A lone glutamate juts from one of the target's helices, with a methionine and two leucines for neighbours, so a binder here meets a negative charge beside a greasy patch. The target is a MazG nucleotide pyrophosphohydrolase domain-containing protein from Anaerocolumna aminovalerica, possibly just one domain of it, and the binder is a nanobody. However plausible they look, the structures and binding effects below are computed, not measured.

Target sequence: MEKLKEIIKNVIDGIEVTTNLFYQQKNQEGFTELEGIIYLLNNMTNRVSELELEGNHVNIDIVKVNQILTDAMNALENLDTILLSDILNYELKEVLIEYQDSIL

Starting nanobody: QVQLVESGGGLVQPGGSLRLSCAASGIIDRALLTGWYRQAPGKQRELVARSMFAFLIQYADSVKGRFTISRDNDKSTVYLQMNSLKPEDTAVYYCNIIATPSDDGPLSESWGQGTQVTVSS

Here is the predicted structure of the unmutated complex.
Amino acid sequence: MEKLKEIIKNVIDGIEVTTNLFYQQKNQEGFTELEGIIYLLNNMTNRVSELELEGNHVNIDIVKVNQILTDAMNALENLDTILLSDILNYELKEVLIEYQDSIL
Amino acid sequence: QVQLVESGGGLVQPGGSLRLSCAASGIIDRALLTGWYRQAPGKQRELVARSMFAFLIQYADSVKGRFTISRDNDKSTVYLQMNSLKPEDTAVYYCNIIATPSDDGPLSESWGQGTQVTVSS
């Protein structure tokens, strides 16, 4: 649980940095930061699975997260970094903040 | 930009296996999104598998548990391992890579010309 909280905080912070870079058209830095986020999201998914196998309920809507990530990949298939940034900032970040709020 | 080259297609019996290869020399180090797509006669091209930064992997529901996307950076190659093949997997398979910019230029997209996979008794 404590490691999952740290991962999620770092993803939220990373989304804010990454989307600001894309909105400023600093794409090379933006993609470098995005790689870090995707690495952390992979770790988040693994950690949620481990906790649930240990009998813990994790209050993250993984079905919704997976749909949001599908939409993000679809934006990239269309070469659309602004749509990607909107998806990260207004959909993914919101789900993760909702989790943070549920454990305060 | 670099042309992607698919190989490894062929004729196989139901239940068989094939491994497709995608030669991606020159762009694999900047591969943001790598993917395999397929198109059967009379159908639209559809996603089979894709990977974002080699960390986040998606599969079409019809291939989950049977197909595996992977890459070998030393060989500059993207792979699709196809197990438990079915007649409905018959299609031309295409490799796609969307690469991050080497400067602040736009994303680049590369496609191969396709490799035929036929699953038939």

Both chains are numbered sequentially, without an antibody numbering scheme. The glutamate is the target's Glu77. Swaps are always in the nanobody, and the residues they contact are always the target's. Each mutant is built on and compared with the template, the best design so far, initially the starting nanobody.

## Mutant 1

L33I changes a CDR1 leucine that rests against the target's Met73, Leu76 and Glu77. The swap seems to leave predicted affinity intact, and the template stays. Ile33 gives up Glu77 but keeps both hydrophobic partners, which probably matter more to a nonpolar side chain.

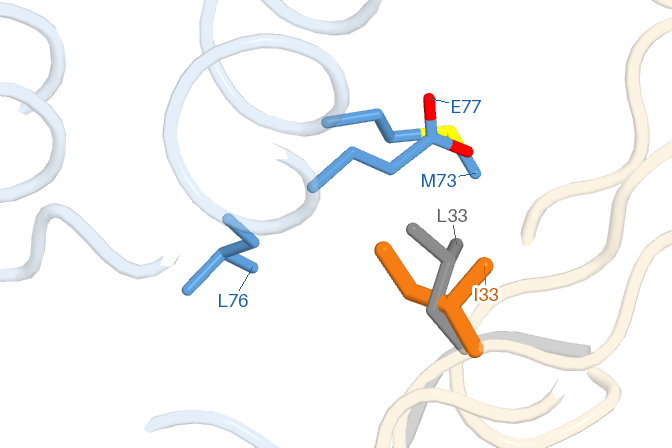
L33I beside Met73, Leu76 and Glu77, with the old side chain gray, the new one orange and target residues blue. Dashes in these pictures mark polar contacts in a single prediction; some don't hold up in repeat predictions, and the text doesn't count them.

## Mutant 2

R50Y+F55K+I98T+L107P alters two loops. In CDR2, Arg50 lies on Met73, hydrogen-bonds to Asn74 and forms a salt bridge with Glu77, while Phe55 covers Ile38 and Tyr39. In CDR3, Ile98 touches Glu77 and Leu79, and Leu107 touches Phe31 and Leu79.

What these swaps do, basically, is reduce predicted binding sharply, so they are dropped. Tyr50 keeps the hydrogen bond but cannot form a salt bridge, Lys55 and Thr98 only graze the target, and Pro107 leaves Phe31. Lost charge pairing and lost packing may both contribute.

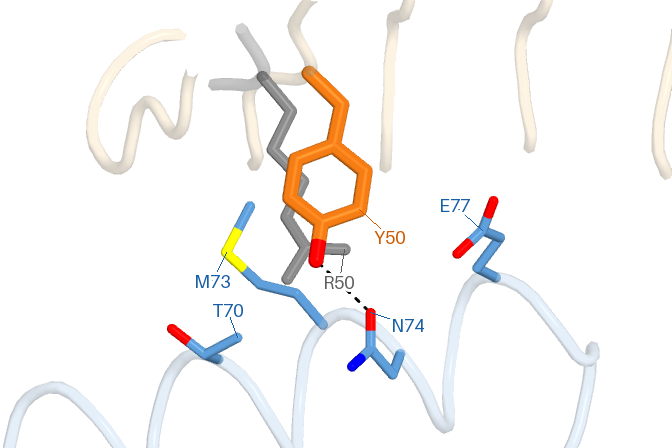
R50Y beside the target's Met73, Asn74 and Glu77.

## Mutant 3

L33Y+F53R+L56V+E109K revisits Leu33 and replaces two CDR2 residues: Phe53, which sits on Leu34, Glu35 and Ile38, and Leu56, on Leu69 and Met73. Glu109 in CDR3 only skims Glu77.

The verdict is greatly reduced binding in the model, and the template stands. Arg53 pairs with Glu35 but abandons Leu34 and Ile38, Val56 loses its contacts, and Tyr33 retains only Leu76. Lys109 reaches the backbone of Glu77, while Arg50 loses its salt bridge. The new polar contacts apparently cannot cover these losses.

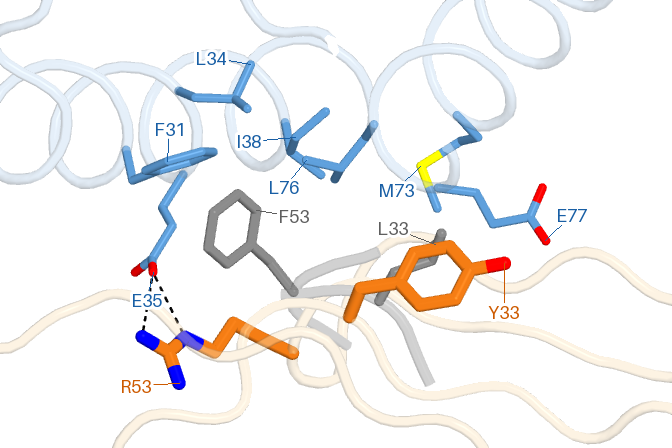
F53R and L33Y with the target's Leu34, Glu35, Ile38, Met73, Leu76 and Glu77.

## Mutant 4

M52L+Q58E+S102A+D103P starts in CDR2, where Met52 spans Leu34, Ile38, Met73 and Leu76, and Gln58 hydrogen-bonds to Thr70. In CDR3, Ser102 makes a backbone hydrogen bond to Gln28, which Asp103 brushes.

The set seems to leave computed affinity about the same and is not adopted. Leu52 holds Ile38 and Met73, and Glu58 preserves the Thr70 bond. Ala102 and the unchanged Asp104 lose their hydrogen bonds, suggesting that these particular CDR3 links are dispensable.

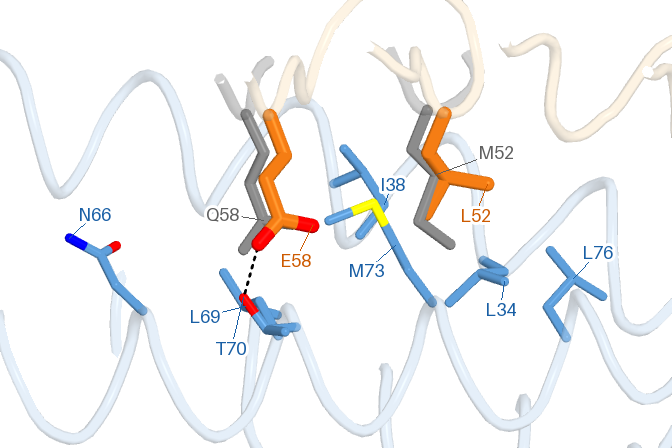
M52L and Q58E near the target's Ile38, Thr70 and Met73.

## Mutant 5

A99Y enlarges a CDR3 residue with no lasting target contact. What it does, basically, is boost predicted binding, and this mutant becomes the template. Tyr99 makes no lasting contact either, so the interface does not explain the gain. The ring might brace the loop, but that is a guess.

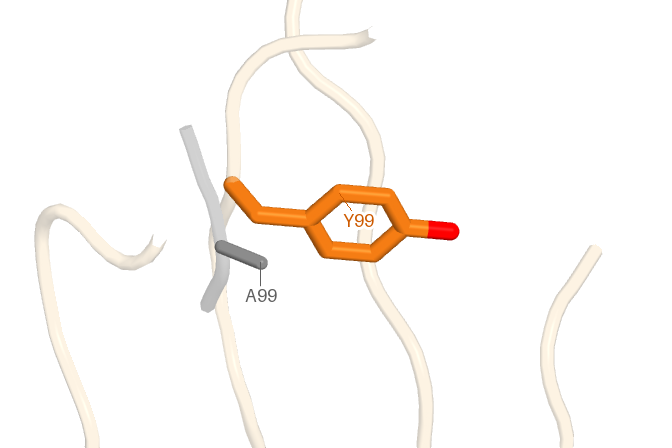
A99Y, with no target residue near enough to draw.

## Mutant 6

L33R+P106L puts a charge where Leu33 now meets Met73 and Glu77, and removes a CDR3 proline that grazes Asn27. The verdict is much weaker predicted binding, and both swaps are discarded. The complex cannot be modelled reliably, so there are no new contacts to read. Arginine may fit poorly beside Met73, or the loop may need its proline.

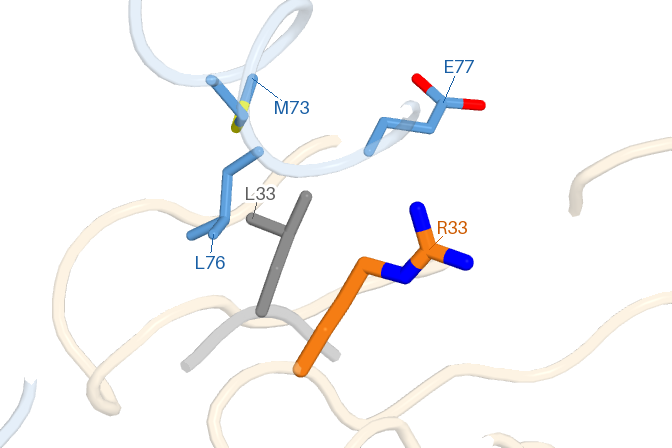
L33R near the target's Met73, Leu76 and Glu77.

## Mutant 7

L33Y, alone this time, replaces the same leucine on Met73 and Glu77. It seems to leave modelled affinity intact, and the template keeps Leu33. Tyr33 covers Met73, Leu76 and Glu77 and hydrogen-bonds to the glutamate, but small losses at the nanobody's Met52 and Asp104 may offset this. Tyrosine alone is therefore unlikely to explain mutant 3.

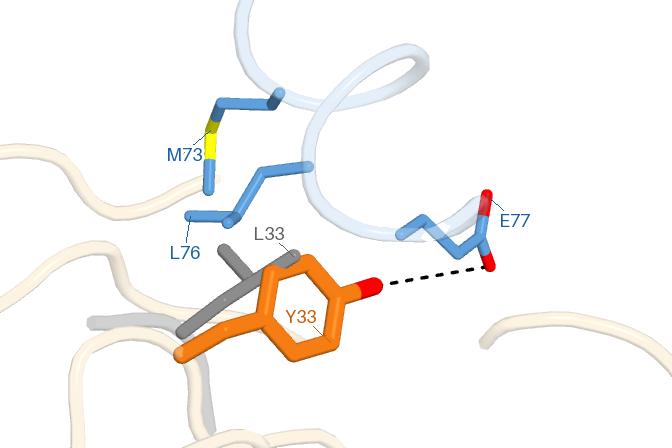
L33Y against the target's Met73, Leu76 and Glu77.

## Mutant 8

F53H+F55G+Q58N+D104T removes both CDR2 phenylalanines, which together cover Phe31, Leu34, Glu35, Ile38, Tyr39 and Asn42. It also shortens Gln58, bonded to Thr70, and replaces Asp104 in CDR3, bonded to the backbone of Asn27 and Gln28.

What this does, basically, is cut predicted binding severely, so none of it is kept. His53 touches only Glu35, Gly55 has no stable partner, and Asn58 and Thr104 lose the hydrogen bonds. Uncovering so much hydrophobic surface is a likely cause.

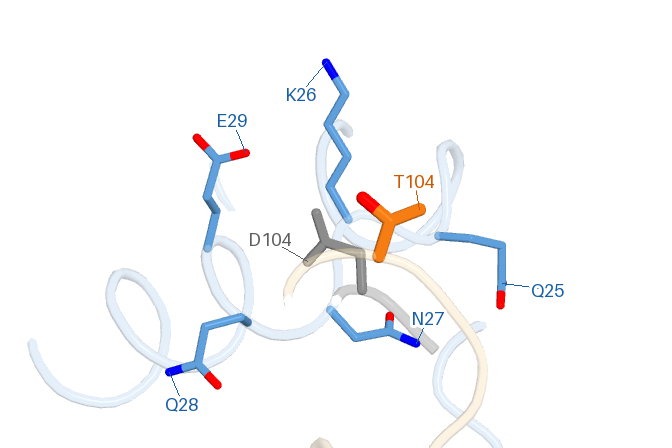
D104T beside the target's Gln25, Lys26, Asn27 and Gln28.

## Mutant 9

A31G+L33F+R50S+F53H changes Ala31 in CDR1, which skims Phe31, and Leu33, on Met73 and Glu77. It also replaces Arg50, the partner of Asn74 and Glu77, and Phe53, on the patch around Leu34.

The verdict is a large predicted loss of binding, leaving the template in place. Phe33 keeps the leucine's contacts, but Gly31 loses touch, Ser50 is too short for either polar partner, and His53 again holds only Glu35. Positions 50 and 53 are the main suspects.

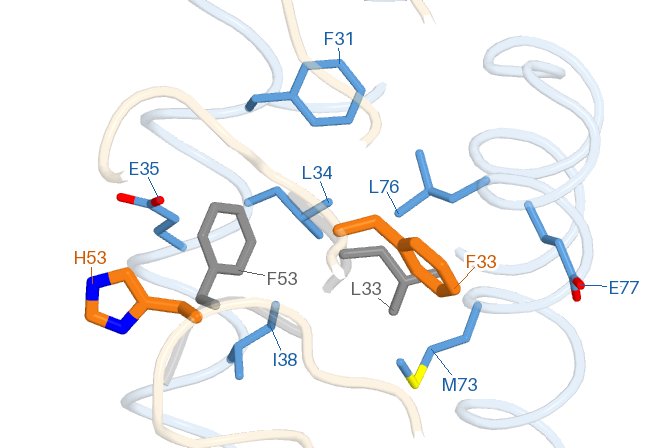
F53H and L33F with the target's Phe31, Leu34, Glu35, Ile38, Met73 and Glu77.

## Mutant 10

R30N+F55L+D103S+L107Q changes two marginal residues, Arg30 in CDR1 near Phe31 and Asp103 near Gln28. It also replaces Phe55, on Ile38, Tyr39 and Asn42, and Leu107, on Leu79 and Thr81.

The combination seems to diminish predicted affinity and is set aside. Asn30 makes no firm contact, Ser103 gains a backbone hydrogen bond to Gln28, and Leu55 still covers Ile38 and Tyr39. Gln107 keeps only Leu79, and its polar amide may suit that greasy neighbour poorly, though no swap is tested separately.

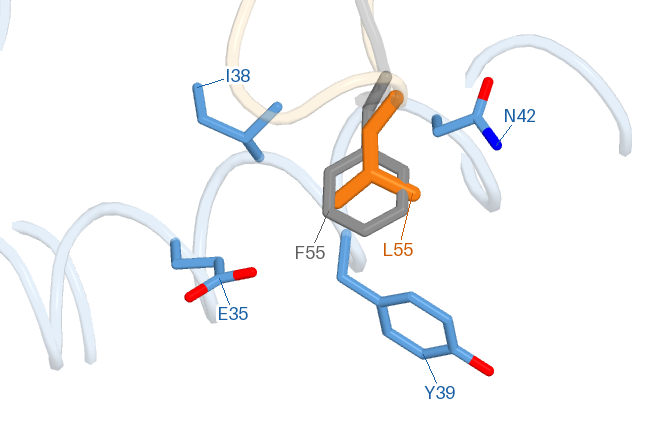
F55L by the target's Ile38, Tyr39 and Asn42.

## Mutant 11

R50E+F55I+D103S+D104R reverses two charges: Arg50, paired with Glu77, and Asp104, which lies against Lys26 and Gln28. Phe55 on the Ile38 patch and Asp103 near Gln28 change too.

What the swaps do, basically, is reduce computed binding, and the template stays. Ile55 retains the ring's partners and Ser103 bonds to Asn27 through the backbone. However, Glu50 now faces Glu77 and Arg104 faces Lys26, so repulsion between like charges is a reasonable explanation.

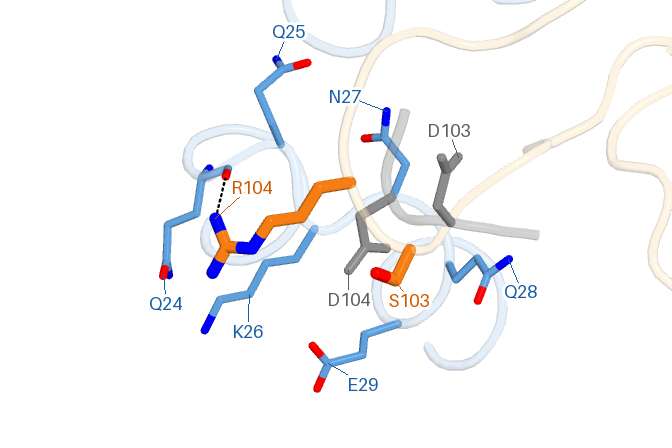
D104R and D103S along the target's Gln24, Lys26, Asn27 and Gln28.

## Mutant 12

I98L+P101V affects CDR3, where Ile98 leans on Leu79 and the Pro101 backbone hydrogen-bonds to Gln28. The verdict is reduced predicted binding, so neither is retained. Leu98 adds Leu76, but Val101 loses contact and the neighbouring Ser102 lets go of Gln28. Since mutant 4 tolerates losing the Ser102 bond, a change in loop shape may be the deeper cause.

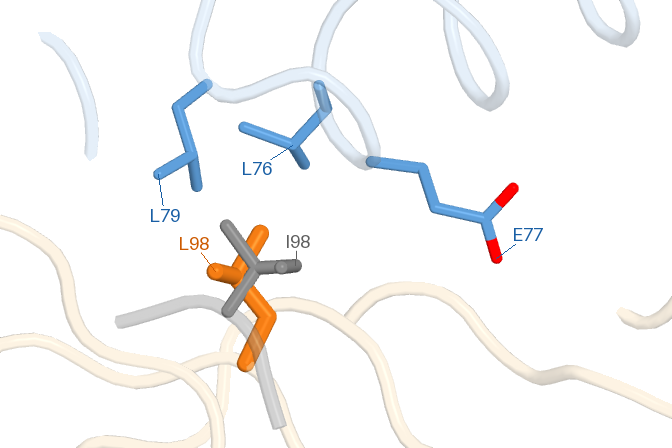
I98L near the target's Leu76, Glu77 and Leu79.

## Mutant 13

L32I+F55L changes Leu32 in CDR1, which sits on Phe31 and Leu76, and Phe55, on Ile38, Tyr39 and Asn42. The pair seems to enhance predicted affinity and gives a new template.

Ile32 keeps both partners, while Leu55 holds Ile38 and Tyr39 and adds a backbone hydrogen bond to Asn42. The nanobody's Thr100 also gains a bond to Gln28. The fit may be slightly snugger, but because F55L also appears in mutant 10, it cannot take the credit alone.

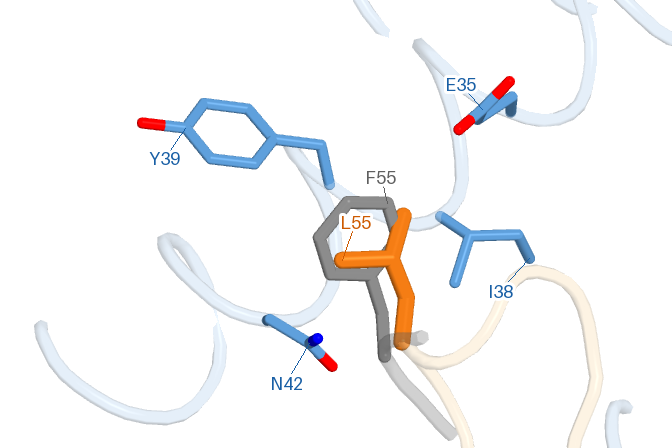
F55L with the target's Ile38, Tyr39 and Asn42.

## Mutant 14

R30T+L33Y+M52W+I98Y trims Arg30, which skims Gln28, and installs three aromatic rings. They replace Leu33 on Leu76 and Glu77, Met52 on Ile38, Met73 and Leu76, and Ile98 on Glu77 and Leu79.

What this does, basically, is reduce predicted binding drastically, and the mutant is dropped. Trp52 shifts from Ile38 toward Glu77, Tyr33 loses contact, and Tyr98 keeps the old partners. The nanobody's framework Tyr37 loses its hydrogen bond to Glu77. One ring at position 33 is tolerated, but three together probably crowd the site.

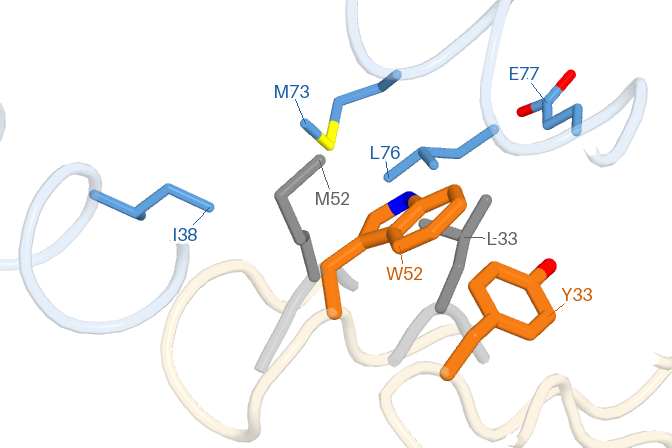
M52W and L33Y near the target's Ile38, Met73, Leu76 and Glu77.

## Mutant 15

R50G+S108R removes the arginine that engages Met73, Asn74 and Glu77, and adds one in CDR3, where Ser108 grazes Leu79. The verdict is weaker modelled binding, so the template holds. Gly50 hardly reaches Met73, Arg108 finds no partner, and Tyr37 again loses its bond to Glu77. A positive charge evidently needs the right position to be useful.

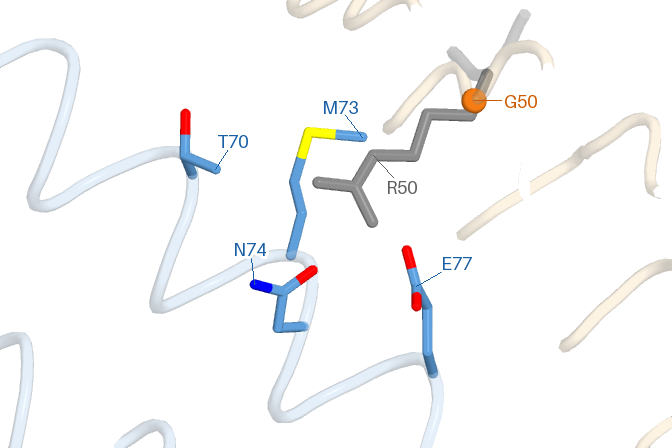
R50G beside the target's Met73, Asn74 and Glu77.

## Mutant 16

T100L replaces a CDR3 threonine that touches Asn27, Gln28 and Phe31 and hydrogen-bonds to Gln28. It seems to leave predicted affinity intact and is not carried forward. Leu100 stays on Asn27 and Gln28 without the bond, which may be worth little at an edge where water can compete.

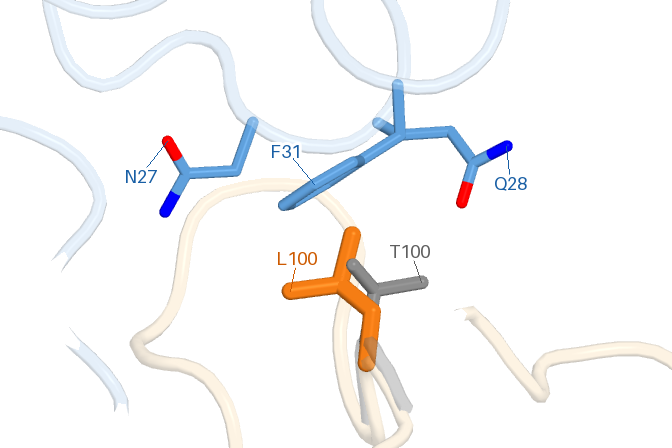
T100L with the target's Asn27, Gln28 and Phe31.

## Mutant 17

L33I+M52L+L56F+L107I exchanges four hydrophobic residues. Leu33 touches Leu76 and Glu77; Met52 touches Ile38, Met73 and Leu76; Leu56 touches Leu69 and Met73; and Leu107 touches Phe31, Leu79 and Thr81.

What the set does, basically, is boost predicted binding, and it becomes the template. Ile33 settles on Met73 and Leu76, Leu52 holds Ile38 and Met73, Phe56 extends to Asn66, and Ile107 keeps the same partners. Broader coverage by the ring is a plausible reason, though the four swaps share the credit.

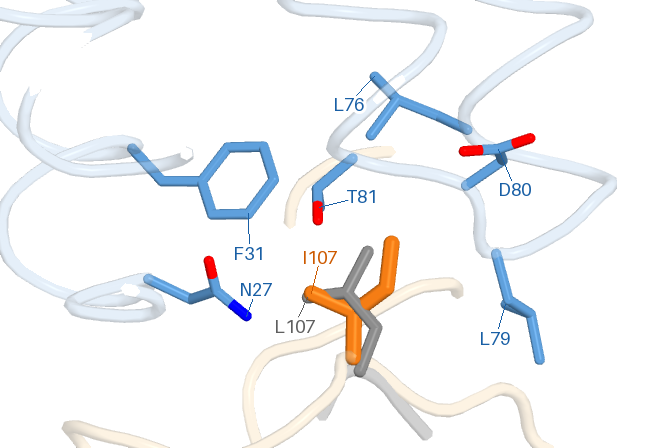
L107I among the target's Phe31, Leu79 and Thr81.

## What the target wants

Mutant 17 is the best design overall, carrying L32I+L33I+M52L+F55L+L56F+A99Y+L107I. Its interface is modelled with confidence, and its predicted binding is far better than the starting nanobody's.

Final nanobody: QVQLVESGGGLVQPGGSLRLSCAASGIIDRAIITGWYRQAPGKQRELVARSLFALFIQYADSVKGRFTISRDNDKSTVYLQMNSLKPEDTAVYYCNIIYTPSDDGPISESWGQGTQVTVSS

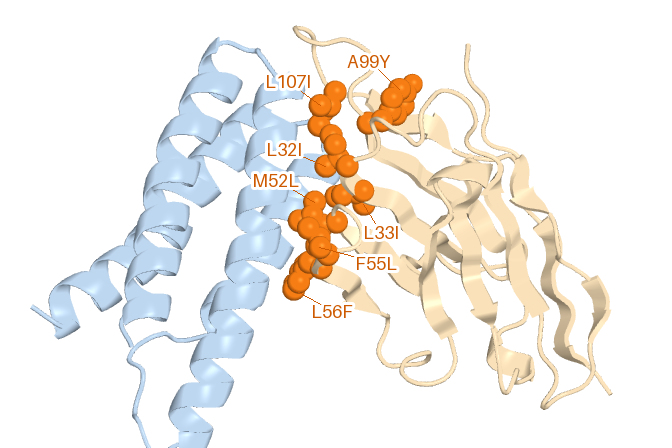
The final complex, with the target pale blue, the nanobody pale orange and the side chains that differ from the start as orange spheres.

The predictions favor a broad hydrophobic surface with a well-placed positive charge. The nanobody's Arg50 pairs with the target's Glu77 and Asn74, supported by Tyr37 on Glu77, and its Phe53 covers the target's Phe31, Leu34 and Ile38. Every mutant replacing Arg50 or Phe53 fares worse, although each also carries other swaps.

Around these, the predictions favor medium-sized aliphatic side chains at nanobody positions 32, 33, 52, 55, 98 and 107, facing the target's Phe31, Ile38, Tyr39, Met73, Leu76 and Leu79. A phenylalanine fits at 56, over Leu69 and Met73. Tyr99 helps without a lasting target contact, and the CDR3 hydrogen bonds to Asn27 and Gln28 look individually negotiable.

The same predictions argue against small or polar residues on the hydrophobic patches, like charges beside the target's Glu77 or Lys26, and several bulky rings crowded around its Leu76. They also suggest caution about removing the CDR3 prolines.